Designing a minibinder for a Streptomyces DUF3515 family protein

The target, a DUF3515 family protein from Streptomyces, possibly one domain of it: MGGTADARPEPDPSGEEARHCRALHVALPDVVNGAKRRAGGRGSEFSASWGRPSVVLRCGVGRPLVAAEGHKSYDPYAPTVEIDDVEWLLEPQRDGSVRCTTSKRRAWVEVTVPKEYMGEAGGISLLTDLADAVKKTVPFGYI

The starting design, an 84-residue minibinder: SKDQEQRQQMAIAIAMLKAKQDPEWRNFFKNLGEKLISGELSEDEIFDEMEKFLRKNLGDFEDLDFDFSDEDKEKLLHFAKRLA

Predicted starting complex, target first:
């Protein structure tokens, strides 16, 4: 398994965000970073994964604390990248993985890239494979 | 080109990630921040040093012609100053 098992509960978005996340789930590609999408468990419409070790997408996760104005962890200069009109906030994790969360879109979509994919160029280039799905289903805007 | 701009955005993001995780990368940015604050290097010289370091240390981007936007420059300078 790529990285430490994620003990966080499945995302539970509501309202508009849930509608975008369901649409995203349907639009997600069969292949990310050359690896096939794994079969989802029952009730997994807000998550998806590819490969072993897994790239894991979670939709409806909530605002990252580094992006929460007024929070002690707030960092307006946290690393970001824009790929095909999708901007991602990047959070290195203690286990060497990187959490990538959409910004300026009407759903909080988180993609965790396991450390095994973090080569010289960094594994974040795999976000290229997700850009179309996000653009088609998660409009620009603020929650 | 759009492809080159995306490669540049990836290189910048990777550099910032590495600086949070790797002492050599962190020390590089820290030292540049110190030289910027002291006036030893101008902003243009800072970006020349960043380009050289990125090409030397990120082989996938060795051939990239860097053309930092004003926004990219602000992010990079602020990041370096915070580490200093």
């Amino acid at each position: 398994m790529g990285g430490t098992a994620d003990a966080r509960p499945e995302p539970d978005p509501s309202g508009e965000e849930a509608r975008h996340c369901r649409a995203l789930h349907v639009a997600l590609p069969d292949v990310v970073n050359g690896a096939k999408r794994r079969a989802g468990g029952r009730g997994s419409e807000f998550s998806a994964s590819w490969g072993r070790p897994s790239v894991v997408l979670r939709c409806g996760v909530g605002r990252p604390l580094v992006a929460a104005e007024g929070h002690k962890s707030y960092d307006p200069y946290a690393p970001t990248v824009e790929i095909d009109d999708v901007e991602w906030l990047l959070e290195p994790q203690r286990d060497g993985s990187v959490r990538c969360t959409t910004s300026k879109r009407r759903a909080w979509v988180e993609v965790t890239v396991p450390k095994e994919y973090m080569g010289e160029a960094g594994g974040i280039s795999l976000l290229t494979d997700l850009a179309d799905a996000v653009k088609k289903t998660v409009p620009f805007g603020y929650i | 080109s759009k492809d080159q701009e995306q490669r540049q955005q990836m290189a910048i993001a990777i550099a910032m990630l590495k600086a949070k995780q790797d002492p050599e990368w962190r020390n590089f940015f820290k030292n540049l921040g110190e030289k910027l604050i002291s006036g030893e290097l101008s902003e243009d010289e800072i970006f020349d040093e960043m380009e050289k370091f990125l090409r030397k240390n990120l082989g996938d981007f060795e051939d990239l012609d860097f053309d930092f936007s004003d926004e990219d420059k602000e992010k990079l300078l602020h990041f370096a100053k915070r580490l200093a």

The site is a largely nonpolar patch formed by target strand residues Val81, Ile83, Leu90, Pro92 and Val98, together with Pro79 and the helical Ile124. Binder helix 1 lies across it. A binder loop meets target Glu120 and Ala121, and helix 4 reaches target Asp75 and Tyr77. All structures and binding effects here are model predictions, not experimental findings.

Each design is made from the running best, initially the starting design, and compared with it. Mutated residues always belong to the binder, and their contact partners to the target.

Design 1. Glutamine 9 to leucine comes with leucine 58 to methionine. Gln9, in helix 1, only grazes Val81, while Leu58, in the loop, rests on Glu120. Our calculations indicate that the pair strongly disfavors complex formation. No reliable pose emerges, so contacts cannot explain the loss or assign it to either mutation.

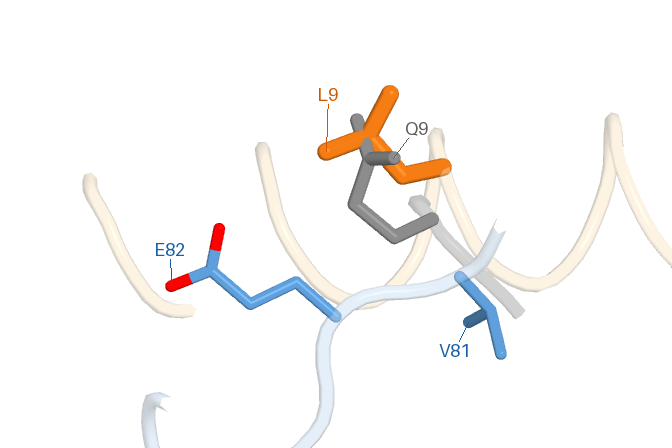
Glutamine 9 to leucine near target Val81 and Glu82, with the old side chain gray, the new one orange and target residues blue. Only one of the repeated predictions is pictured each time, with dashes for its possible hydrogen bonds; the text counts only contacts that most of the models share.

Design 2. The mutations are alanine 13 to aspartate and histidine 78 to valine. Ala13, in helix 1, packs against Val81, and His78, in helix 4, against Tyr77. Our model suggests that they greatly hinder recognition of the target, and it cannot place the binder confidently. Burying a charge beside valine may be costly, as may losing a ring against tyrosine.

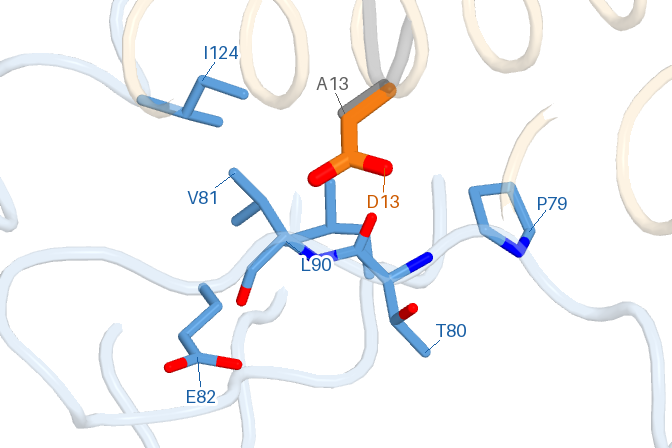
Alanine 13 to aspartate, laid onto the earlier pose, with target Thr80, Val81, Leu90 and Ile124.

Design 3. Alanine 13 to lysine joins glutamate 74 to aspartate and lysine 75 to leucine. Ala13 sits on Val81. In helix 4, Glu74 and Lys75 brush Tyr77, and Lys75 also skims Thr80. The set is predicted to fall far short of the running best, and its pose is uncertain. Position 13 may lack room for a long, charged side chain, though the other mutations could contribute.

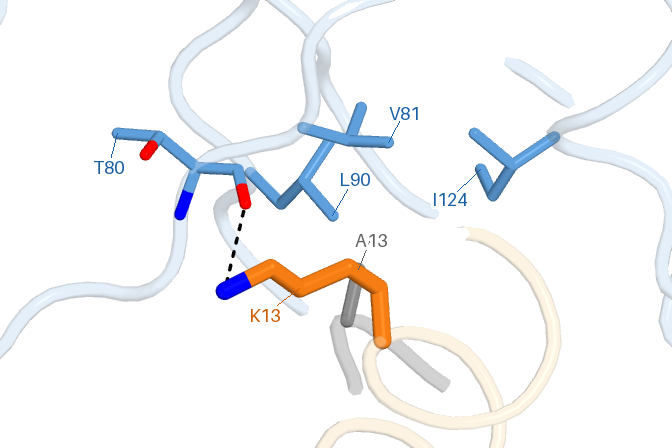
Alanine 13 to lysine with target Thr80, Val81, Leu90 and Ile124.

Design 4. Glutamine 6 to tyrosine is paired with arginine 82 to lysine. Gln6, early in helix 1, hydrogen-bonds to the Asp84 backbone, and Arg82, in helix 4, forms a salt bridge with Asp75. The prediction is that this is probably a worse binder. It has no dependable pose. Lysine keeps the charge, but both replacements alter the reach and geometry of a polar contact, which may matter.

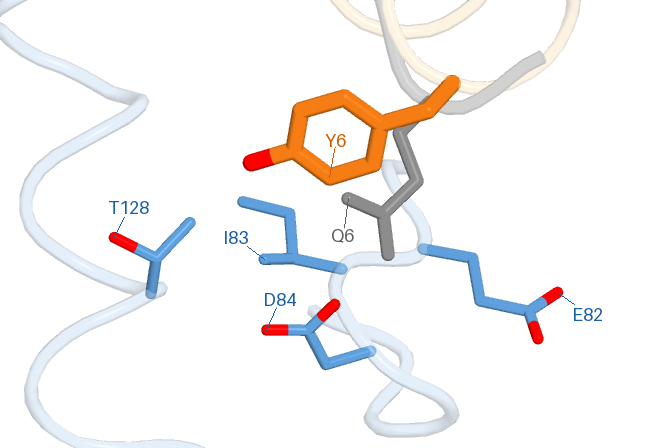
Glutamine 6 to tyrosine with target Glu82, Ile83, Asp84 and Thr128.

Design 5. Glutamine 21 to leucine accompanies arginine 82 to tyrosine. Gln21, in helix 1, lies against Pro92, and Arg82 pairs with Asp75. Our calculations indicate a roughly neutral effect on complex formation, so the running best stays. Leu21 still covers Pro92, while Tyr82 and binder Phe79 now pack against Tyr77. Binder Lys20 takes up a salt bridge with Asp75, perhaps compensating for the one lost.

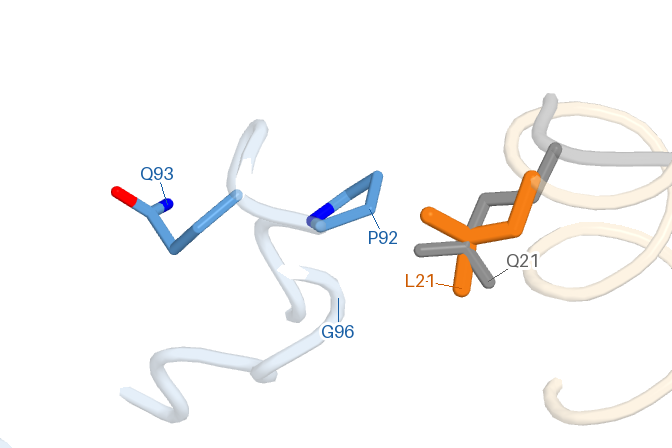
Glutamine 21 to leucine with target Pro92, Gln93 and Gly96.

Design 6. Helix 1 receives alanine 13 to methionine and isoleucine 14 to glutamine. Ala13 touches Val81, and Ile14 nestles against Ala121, Gly122 and Ile124. Our model suggests that recognition suffers badly, and it finds no convincing placement. Methionine may crowd the strand, and glutamine puts a polar amide where hydrocarbon met a nonpolar surface. Either could be responsible.

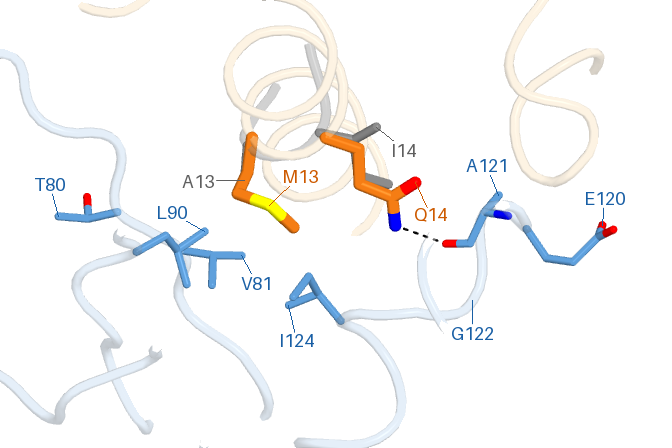
Alanine 13 to methionine and isoleucine 14 to glutamine with target Val81, Leu90, Ala121 and Ile124.

Design 7. The mutations are glutamate 34 to lysine and glycine 59 to proline. Glu34, in helix 2, has no lasting target contact, while the backbone of loop residue Gly59 hydrogen-bonds to Glu120. The pair is predicted to roughly match the running best and is not kept. Neither new residue holds onto the target, and proline has no backbone NH to donate. Binder Lys20 again bridges to Asp75, possibly offsetting the lost bond.

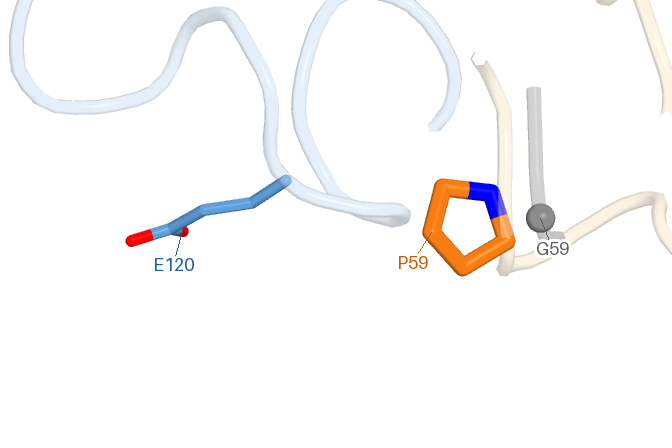
Glycine 59 to proline with target Glu120.

Design 8. Methionine 10 to histidine comes with aspartate 60 to alanine and phenylalanine 79 to leucine. Met10, in helix 1, packs against Ile83 and Ser125, and Asp60, in the loop, against Ala121. Phe79, in helix 4, has no steady partner. This is probably a better binder by prediction, and it becomes the running best. His10 and binder Gln9 now both lie on Val81 and hydrogen-bond to the Glu82 backbone. Ala60 stays on Ala121, and Leu79 remains off the target. Binder Gln21 gains Gly96, while Gln6 loses Asp84, Ala13 loosens from Val81 and Ile14 leaves Ile124. Satisfying the strand's backbone may help, as may removing an acid near Glu120, but neither effect is isolated.

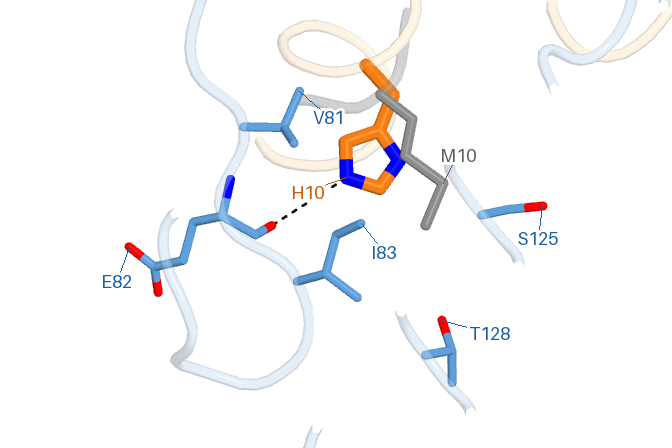
Methionine 10 to histidine with target Val81, Glu82, Ile83 and Ser125.

Design 9. Phenylalanine 61 to tryptophan, in the loop, joins alanine 80 to phenylalanine, in helix 4. Neither original residue touches the target consistently. Our calculations indicate that the pair favors complex formation, and it becomes the running best. Trp61 reaches Ala121, and binder Ile14 regains Ile124. The larger ring may extend the nonpolar contact, while Phe80, still off the target, could act through the binder's own packing.

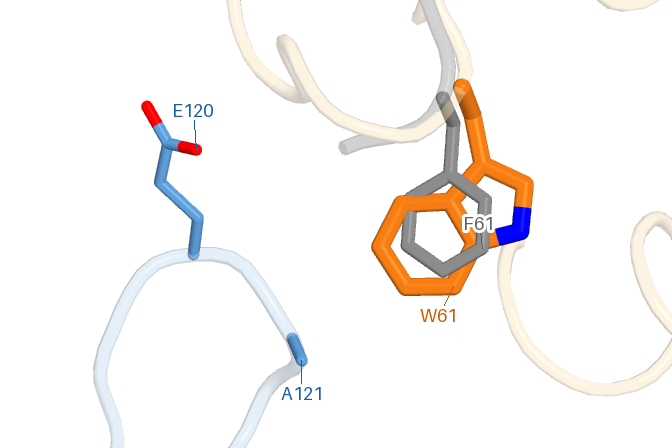
Phenylalanine 61 to tryptophan with target Glu120 and Ala121.

Design 10. Glutamine 6 to asparagine and glutamine 21 to asparagine each shorten a side chain by one carbon. Gln6 just grazes Glu82. Gln21 packs against Pro92 and Gly96 and hydrogen-bonds to the backbones of Gly96 and Ser97. Our model suggests that the pair severely hinders recognition. Neither asparagine keeps a steady contact, and binder Gln9 slips off Val81. The amide chemistry is unchanged, so lost reach is the likely cause.

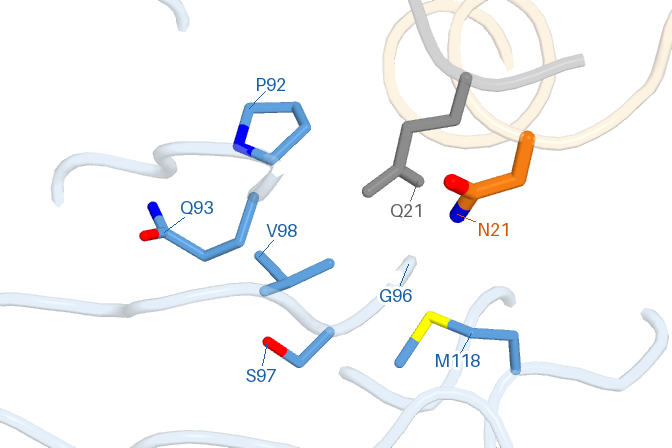
Glutamine 21 to asparagine with target Pro92, Gly96, Ser97 and Val98.

Design 11. Leucine 17 to tryptophan is combined with glutamine 21 to arginine and histidine 78 to alanine. Leu17, in helix 1, sits among Leu90, Pro92 and Val98. Gln21 engages Pro92, Gly96 and Ser97, and His78 lies on Tyr77. The set is predicted to greatly underperform the running best, with no settled pose. Tryptophan may overfill a spot suited to leucine, but all three mutations disturb existing contacts.

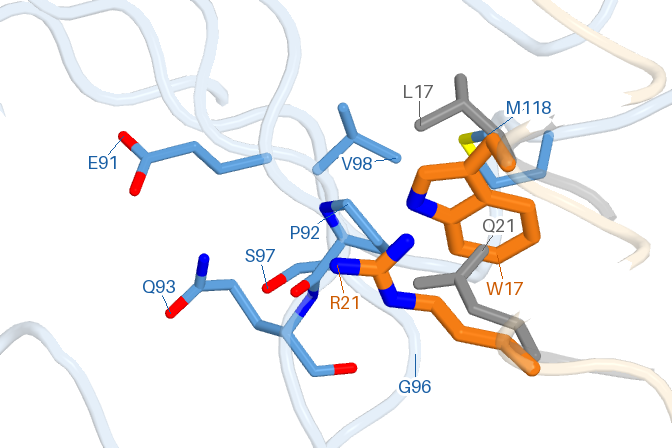
Leucine 17 to tryptophan and glutamine 21 to arginine, laid onto the earlier pose, with target Pro92, Gly96, Ser97 and Val98.

Design 12. Glutamine 9 to tyrosine accompanies glutamate 74 to arginine. Gln9 covers Val81 and bonds to the Glu82 backbone, while Glu74 now rests on Tyr77. The prediction is probably a much worse binder, and the pose is unresolved. A rigid ring may be unable to reproduce glutamine's backbone bond, although the charge reversal at 74 could also matter.

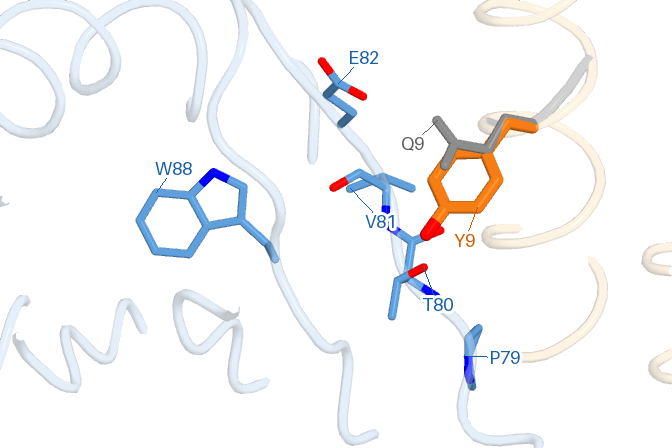
Glutamine 9 to tyrosine, laid onto the earlier pose, with target Thr80, Val81, Glu82 and Trp88.

Design 13. Glutamine 9 to tryptophan is paired with histidine 78 to valine, replacing the same contacts with Val81 and Glu82, along with that of His78 with Tyr77. Our calculations indicate that complex formation is strongly disfavored, and no trustworthy pose results. Leucine, tyrosine and tryptophan at position 9 all lack an amide and all appear in poorly ranked designs. That suggests a preference for glutamine, though none is tested alone.

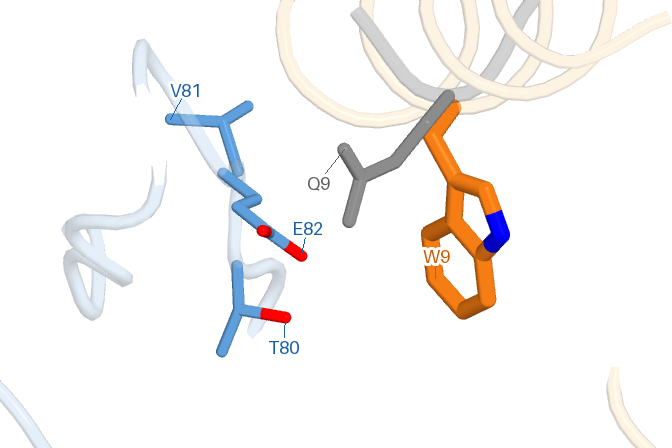
Glutamine 9 to tryptophan, laid onto the earlier pose, with target Thr80, Val81 and Glu82.

Design 14. The mutations are lysine 20 to glutamate and glutamine 21 to methionine, both in helix 1. Lys20 bridges to Asp75 and touches Pro92. Gln21 packs against Pro92 and Gly96, with bonds to the Gly96 and Ser97 backbones. Our model suggests that the pair enhances recognition, making it the running best. Glu20 keeps Pro92 but loses the salt bridge. Met21 gives up the hydrogen bonds and extends its packing to Val98, and binder Lys18 settles on Glu120. Added nonpolar contact may repay the lost polar interactions.

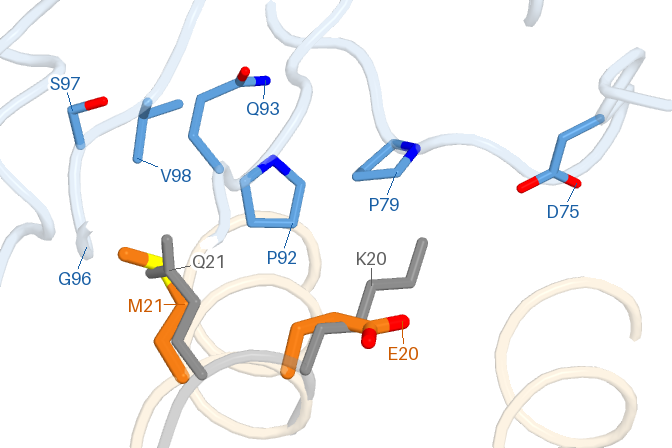
Glutamine 21 to methionine and lysine 20 to glutamate with target Asp75, Pro92, Gly96 and Val98.

Design 15. Isoleucine 14 to asparagine comes with leucine 17 to phenylalanine and glycine 59 to tyrosine. Ile14 contacts Ala121 and Ile124, Leu17 contacts Leu90, Pro92 and Val98, and the Gly59 backbone bonds to Glu120. The set is predicted to trail far behind the running best and cannot be placed reliably. As in designs 6 and 11, a polar residue at 14 or a ring at 17 may spoil the nonpolar fit, though Tyr59 could share the blame.

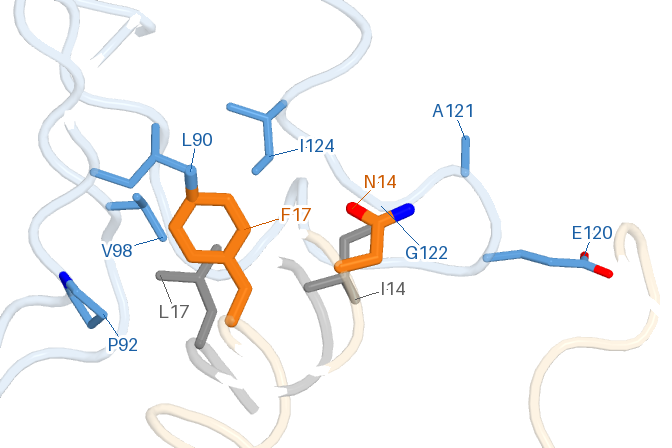
Leucine 17 to phenylalanine and isoleucine 14 to asparagine with target Leu90, Pro92, Val98, Ala121 and Ile124.

Design 16. Methionine 21 to glutamine and tryptophan 61 to phenylalanine restore two starting residues. Met21 covers Pro92, Gly96 and Val98, and Trp61 touches Ala121. This is probably a neutral change by prediction, so the running best stays. Gln21 trades Val98 for its former backbone bonds, and Phe61 loses Ala121. Glutamine and methionine thus seem workable alternatives. The gains in designs 9 and 14 may owe something to Phe80 and Glu20, although the contacts do not show how.

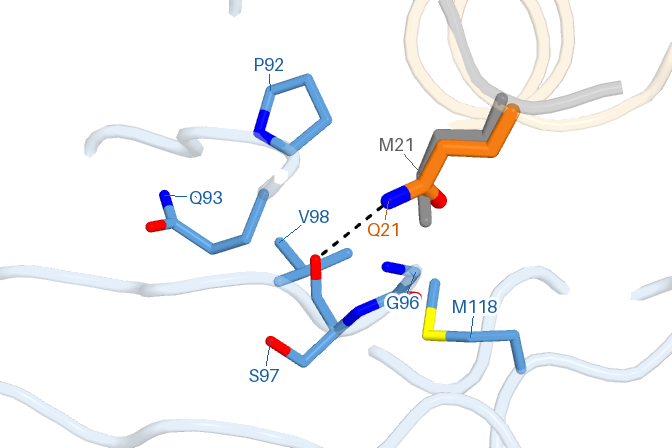
Methionine 21 to glutamine with target Pro92, Gly96, Ser97 and Val98.

Design 17. Helix 1 receives alanine 13 to glycine and lysine 18 to tyrosine. Ala13 lightly touches Pro79, Thr80, Val81 and Leu90, and Lys18 lies on Glu120. Our calculations indicate that the pair strongly disfavors complex formation. Gly13 no longer reaches Val81, and Tyr18 hydrogen-bonds to the Gly119 and Glu120 backbones. Binder Lys2 gains a salt bridge with Asp85 and Gln9 a bond to the Thr80 backbone. However, binder Gln6 and His10 lose their bonds to Glu82, and Ile14 leaves Ala121. Glycine may loosen the helix, or tyrosine may shift it.

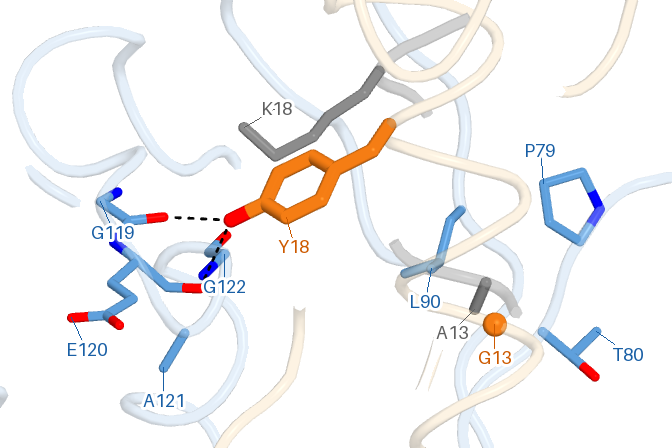
Lysine 18 to tyrosine and alanine 13 to glycine with target Pro79, Leu90, Gly119 and Glu120.

The overall best is design 14, which carries the mutations of designs 8, 9 and 14. It is predicted to bind far better than the start, with a confidently modelled interface.

Its sequence: SKDQEQRQQHAIAIAMLKAEMDPEWRNFFKNLGEKLISGELSEDEIFDEMEKFLRKNLGAWEDLDFDFSDEDKEKLLHLFKRLA

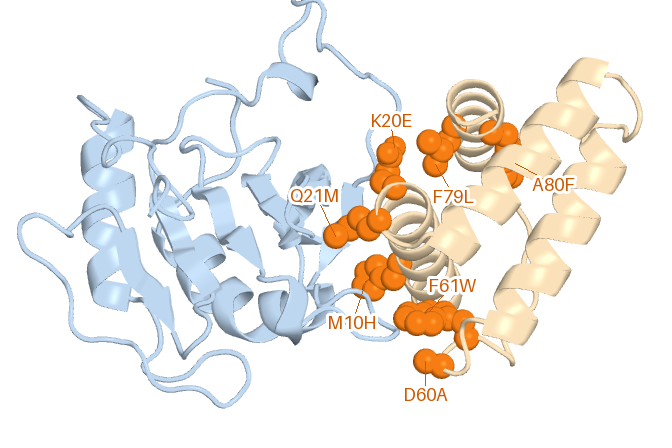
The final complex, with the target pale blue, the binder pale orange and side chains that differ from the start as orange spheres.

The predictions favor a binder whose helix 1 carries most of the interface, though every preference is inferred from combined mutations. Gln6, Gln9 and His10 supply polar groups for the backbone of target Glu82. Position 13 suits alanine, small enough to fit and supportive of the helix. Aliphatic Ile14 covers target Ala121 and Ile124, Met16 rests on Pro79, and Leu17 fits among Leu90, Pro92 and Val98. Position 21 needs reach toward target Pro92, which methionine, glutamine and leucine all provide. At the edges, binder Lys18 and the loop backbone meet Glu120, while Glu74, Lys75 and His78 surround Tyr77. A salt bridge to target Asp75 appears dispensable.

The predictions argue against designs with large hydrophobic residues at 9, bulk, charge or glycine at 13, polar residues at 14, aromatic rings at 17, asparagine at 6 and 21 together, or small side chains in place of His78.